# Reading an antibody interface with a DUF952 protein

An arginine, long and positively charged, sits in a loop of our target, a DUF952 domain-containing protein from Devosia. The site also offers prolines, valines and polar side chains. What should an antibody put against them?

Target sequence: MVYKIVSPGVWRLAQSSTAVPPMPVDQADGFIHLSTARQLNETLALHFAGRSEVVLLAVITSQIAGDLKWETSRGGDLFPHLYGVLPSQAIAWHQQIAVAVDGTCALPERVR

Starting antibody Fv: VH: QVQLQQSGPELEKPGASVKISCKASGYTSTNYFTNWVKQSHGKSLEWIGLIHHGNGKTSYNQKFRGKATLTVDKSSSTAYMDLLSLTSEDSAVYFCARNDRFDYYLEYWGSGTPVTVSS VL: DIELTQSPAIMSASPGEKVTMTCSASSSNVLIHWYQQKSGTSPKRWIYDAINLASGVPGRFSGSGSGNSYSLTISSVEAEDDATYYCQQYLIDRMTFGSGTKVEIK

Every structure and outcome here is a prediction model's view of the interface, and none is a laboratory measurement. Numbering is sequential along each chain. Binder residues are marked heavy or light; all others are the target's.

Initially, heavy D100 and heavy D103 pair with that arginine, R51, while heavy F33 lies against P24, V25 and A28. Each round is compared with the reference, the best design so far.

## Round 1: heavy F33Y/R101G, light V30I

Problem: Is there any binding benefit from heavy F33Y/R101G with light V30I?

Solution: None; the set is a predicted liability. Heavy Y33 keeps A28 but leaves P24 and V25. Heavy G101 loses hydrogen bonds to H47 and the V25 backbone. Light 30 still only grazes L13. Either heavy substitution could be responsible, but this round isolates neither.

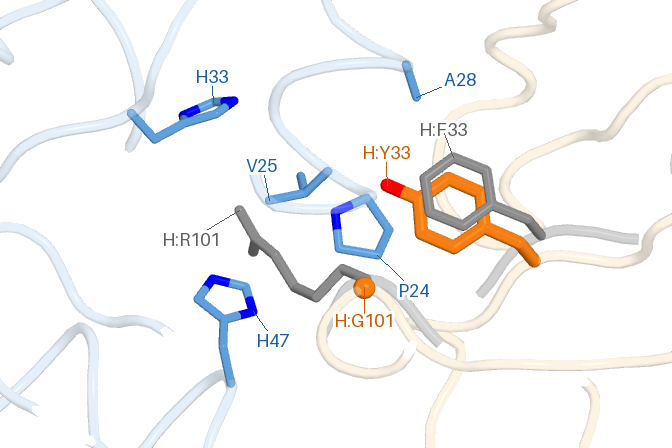
Heavy F33Y/R101G near target P24, V25, A28, H33 and H47, with old side chains gray, new ones orange and target residues blue. Each close-up shows one of several predicted models, with close polar atoms joined by dashes; the text goes by what most predictions agree on, which may be fewer bonds.

## Round 2: light Y90H

Problem: Which bin takes light Y90H: stronger binder, weaker binder or no change?

Solution: No change is predicted. Either ring in CDR-L3 merely brushes Q27, so little seems at stake.

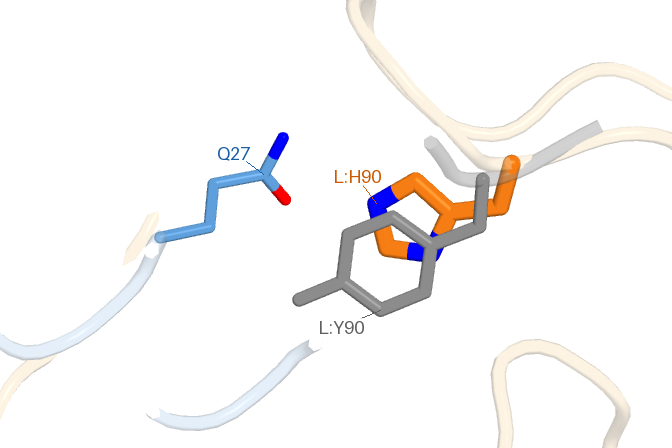
Light Y90H beside target Q27.

## Round 3: light I92E

Problem: Would you expect light I92E to loosen the binder's hold?

Solution: No, the modelled hold tightens, and this becomes the reference. Isoleucine skimmed Q27, glutamate makes no lasting contact, and heavy D103 loses its salt bridge to R51. These contacts do not explain the gain.

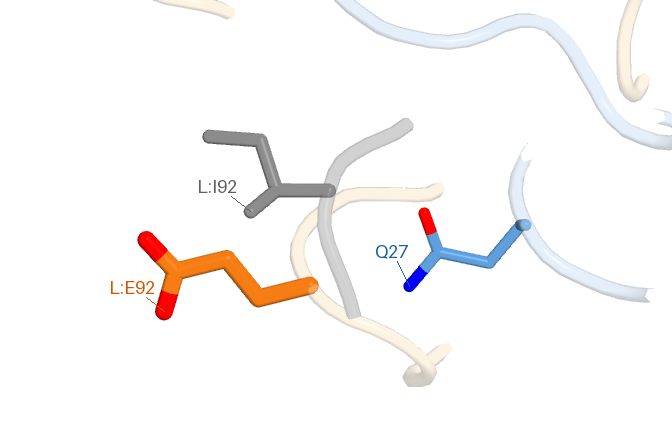
Light I92E with target Q27.

## Round 4: heavy D100I

Problem: Does binding survive heavy D100I intact?

Solution: No, predicted binding weakens sharply. In CDR-H3, isoleucine rests against R51 but cannot replace aspartate's salt bridge. New bridges, heavy E107 to R51 and heavy K57 to D29, fail to compensate, suggesting that the charge's exact placement matters.

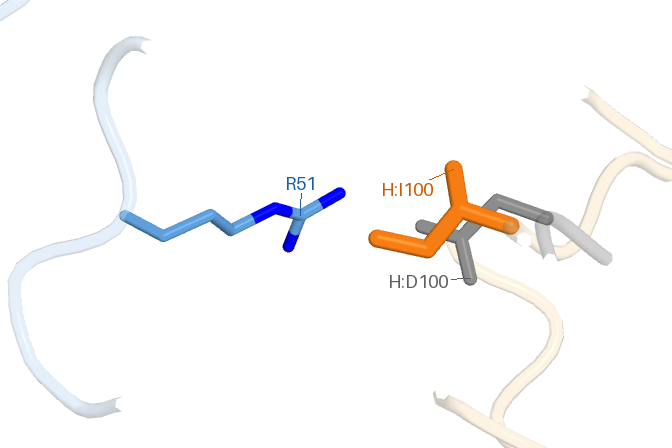
Heavy D100I beside target R51.

## Round 5: heavy F33A

Problem: Would heavy F33A help or hurt the interaction?

Solution: Hurt, the model says. The CDR-H1 ring covered P24 and A28, whereas alanine is probably too short to reach them. Heavy N31 also loses its hydrogen bond to H47.

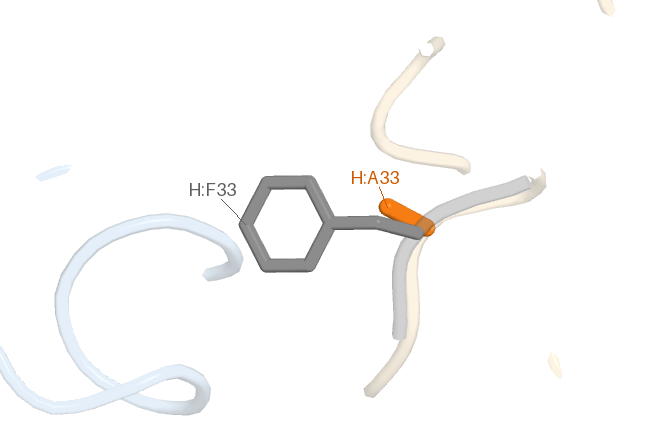
Heavy F33A, with the old binder laid onto the new pose and no target residue close enough to draw.

## Round 6: heavy F102L

Problem: Does heavy F102L bring any binding benefit?

Solution: None; it is a computed liability. Leucine retains V6, M23, F48 and R51 but loses S7 and V54. The larger ring probably fills this partly hydrophobic patch better.

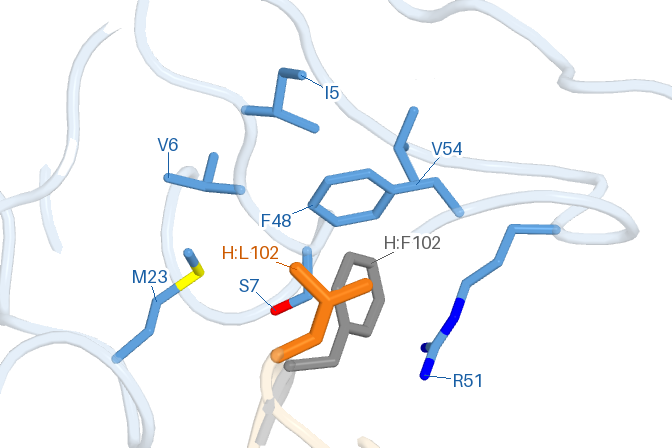
Heavy F102L among target I5, V6, S7, M23, F48, R51 and V54.

## Round 7: heavy H52Y

Problem: How would you sort heavy H52Y: stronger, weaker or unchanged?

Solution: A stronger predicted binder, and the new reference. Histidine in CDR-H2 had no stable contact, while tyrosine settles against V25 and A28. Its longer reach plausibly buries more nonpolar surface.

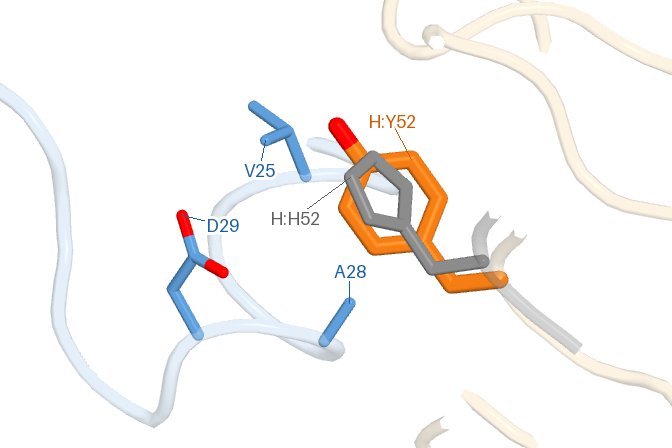
Heavy H52Y near target V25, A28 and D29.

## Round 8: heavy R101Q

Problem: Should heavy R101Q loosen the hold?

Solution: No, the computed hold is about the same. Glutamine gives up packing against H47 but still hydrogen-bonds to it, and keeps the backbone bond to V25. The positive charge appears dispensable.

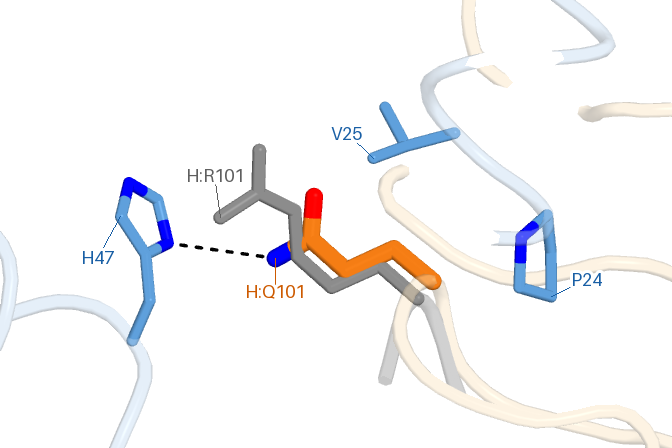
Heavy R101Q near target P24, V25 and H47.

## Round 9: heavy K57N

Problem: Does binding come through heavy K57N intact?

Solution: Yes, essentially intact in the prediction. Lysine leaned on A28; asparagine instead hydrogen-bonds to its backbone, apparently an even trade.

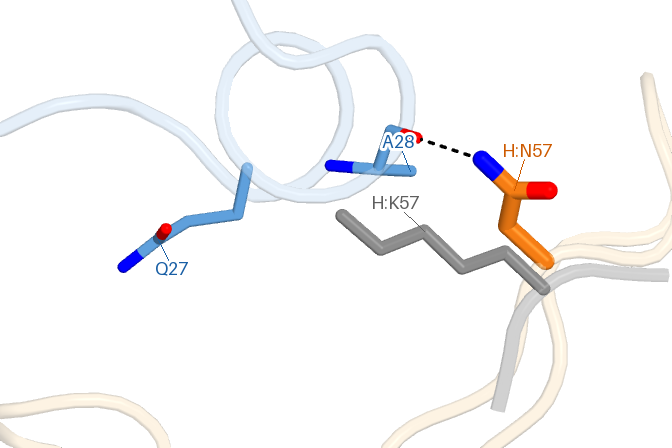
Heavy K57N beside target Q27 and A28.

## Round 10: heavy D103N

Problem: Will heavy D103N help or hurt?

Solution: Neither, really, as modelled. The reference's aspartate bridges to R51, whereas neutral asparagine only grazes P24. This bridge seems less important than the one from heavy D100.

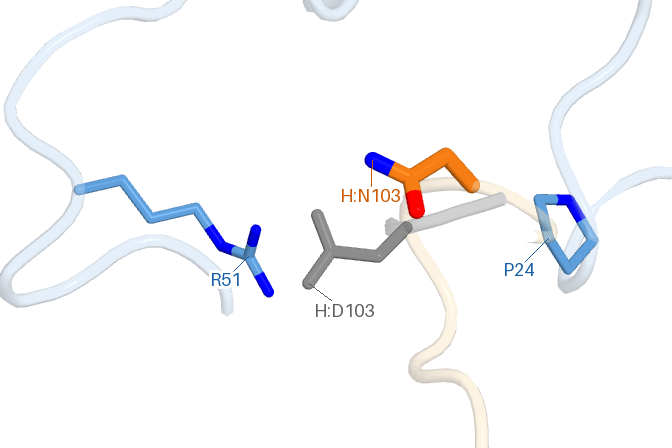
Heavy D103N with target P24 and R51.

## Round 11: heavy Y104L

Problem: Is anything gained from heavy Y104L?

Solution: No benefit and no harm are predicted. Leucine meets P24 as tyrosine did, suggesting that this contact needs no aromatic ring.

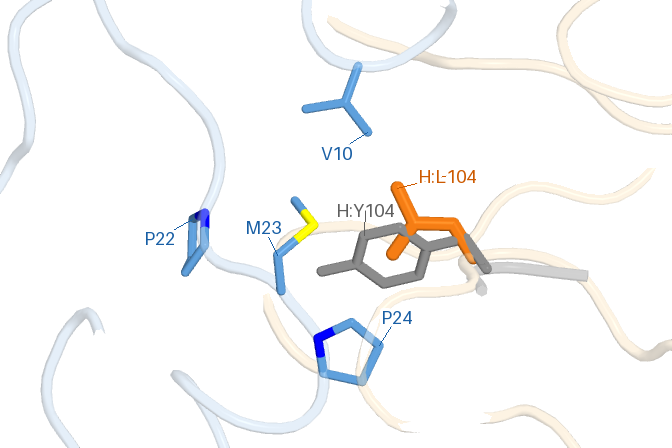
Heavy Y104L near target V10, P22, M23 and P24.

## Round 12: heavy N31D/N99Q, light D93L

Problem: Where does heavy N31D/N99Q with light D93L belong: stronger, weaker or unchanged?

Solution: Stronger, by prediction, and all three enter the reference. Light L93 sits against Q27, which aspartate only brushed, and light Y90 gains packing with P24 and Q27. Heavy 31 loses its faint touch on H47, and heavy 99 still skims P24. Closer light-chain packing may explain the gain, but no single substitution can take the credit.

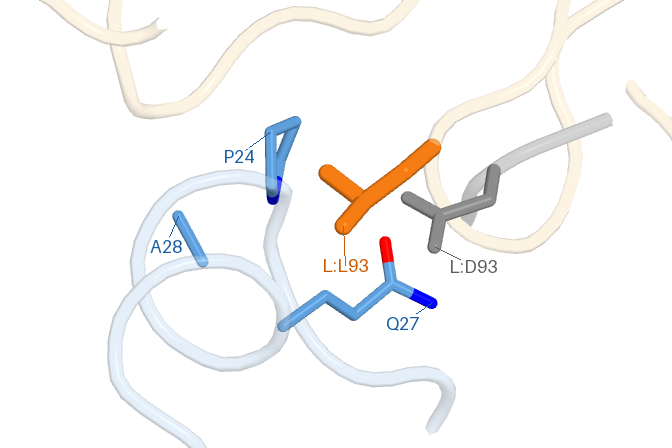
Light D93L near target P24, Q27 and A28.

## Round 13: heavy R101Q

Problem: On this newer reference, would heavy R101Q loosen the hold?

Solution: No, the expected hold is again about unchanged. Packing against H47 goes, while the hydrogen bonds to H47 and the V25 backbone persist.

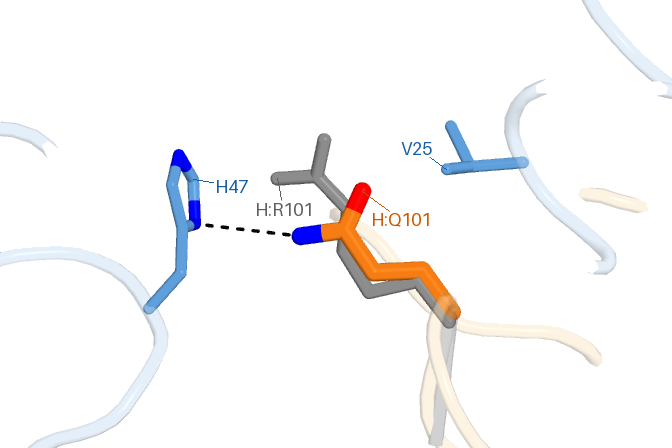
Heavy R101Q beside target V25 and H47.

## Round 14: heavy Y52E/D103E, light I51V

Problem: Does binding survive heavy Y52E/D103E with light I51V intact?

Solution: No, it weakens in the model. Heavy E52 abandons V25 and A28 and brings negative charge near D29, while heavy N55 loses hydrogen bonds to D29 and the A28 backbone. Heavy E103 keeps the R51 bridge, and light V51 loses only a glancing touch on R12. Lost packing and repulsion at heavy 52 are the likeliest causes, though that substitution is not tested alone.

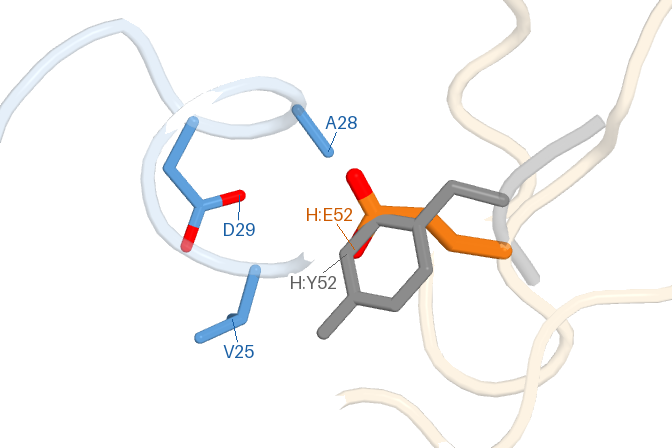
Heavy Y52E near target V25, A28 and D29.

## Round 15: heavy F33Y

Problem: Would heavy F33Y alone help or hurt?

Solution: Hurt, and by a large predicted margin. Phenylalanine lay against P24, V25 and A28; tyrosine hardly meets them. Heavy Y52 also loses its packing, and heavy N55 its bond to A28. Perhaps the added hydroxyl fits this nonpolar patch poorly and displaces neighboring CDR-H2.

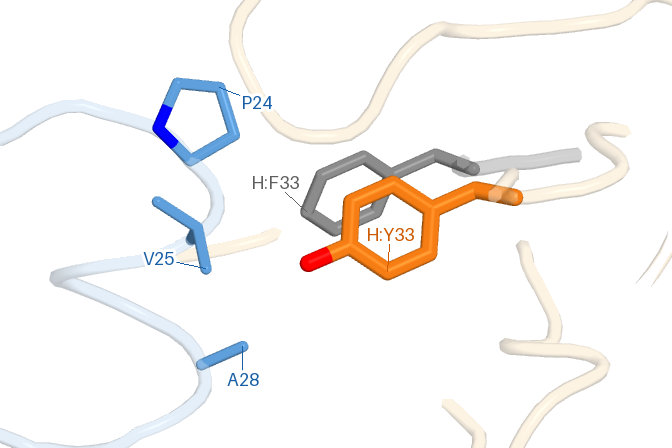
Heavy F33Y beside target P24, V25 and A28.

## Round 16: heavy R101V

Problem: Any binding benefit from heavy R101V?

Solution: Neither benefit nor harm is computed. Valine loses H47 but keeps both the packing and the backbone bond with V25. Arginine and glutamine share those V25 contacts, which therefore seem to matter more.

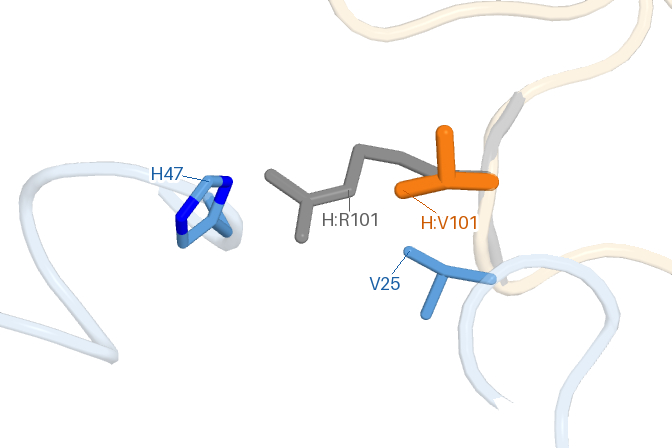
Heavy R101V with target V25 and H47.

## Round 17: heavy Y104F

Problem: Which bin takes heavy Y104F: stronger, weaker or no change?

Solution: No appreciable change in predicted binding. The hydrogen bond to the P22 backbone goes, but the ring keeps V10 and P24 and adds M23. The hydroxyl looks optional.

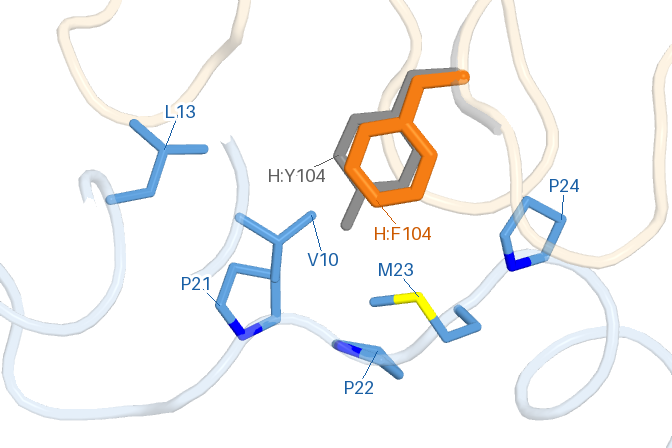
Heavy Y104F among target V10, L13, P21, P22, M23 and P24.

## The resulting design

The best design is the reference from round 12, carrying heavy N31D/H52Y/N99Q and light I92E/D93L. It is predicted to be far better than the start, and its interface is modelled with confidence.

Final sequences: VH: QVQLQQSGPELEKPGASVKISCKASGYTSTDYFTNWVKQSHGKSLEWIGLIYHGNGKTSYNQKFRGKATLTVDKSSSTAYMDLLSLTSEDSAVYFCARQDRFDYYLEYWGSGTPVTVSS VL: DIELTQSPAIMSASPGEKVTMTCSASSSNVLIHWYQQKSGTSPKRWIYDAINLASGVPGRFSGSGSGNSYSLTISSVEAEDDATYYCQQYLELRMTFGSGTKVEIK

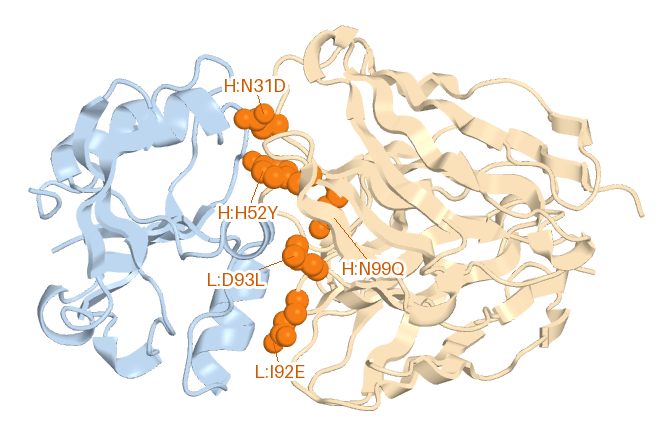
The whole final complex, with the target pale blue, the binder pale orange and side chains that differ from the start as orange spheres.

## What does this target want?

The predictions favor aromatic cover over P24, V25 and A28, supplied by phenylalanine at heavy 33 and tyrosine at heavy 52. They also favor aspartate at heavy 100, paired with R51, and phenylalanine at heavy 102, against M23 and F48. Light E92 helps for reasons the contacts leave open, and light L93, against Q27, belongs to a favorable combination.

Other positions are more forgiving. Heavy 101 accepts arginine, glutamine or valine, all preserving the backbone bond to V25. Heavy 104 accepts tyrosine, phenylalanine or leucine against P24, and heavy 57 and heavy 103 each tolerate asparagine.

The predictions argue against alanine or tyrosine at heavy 33, isoleucine at heavy 100 and leucine at heavy 102. Glycine at heavy 101 and an acid at heavy 52, near D29, also look worth avoiding, though that evidence comes only from combined substitutions.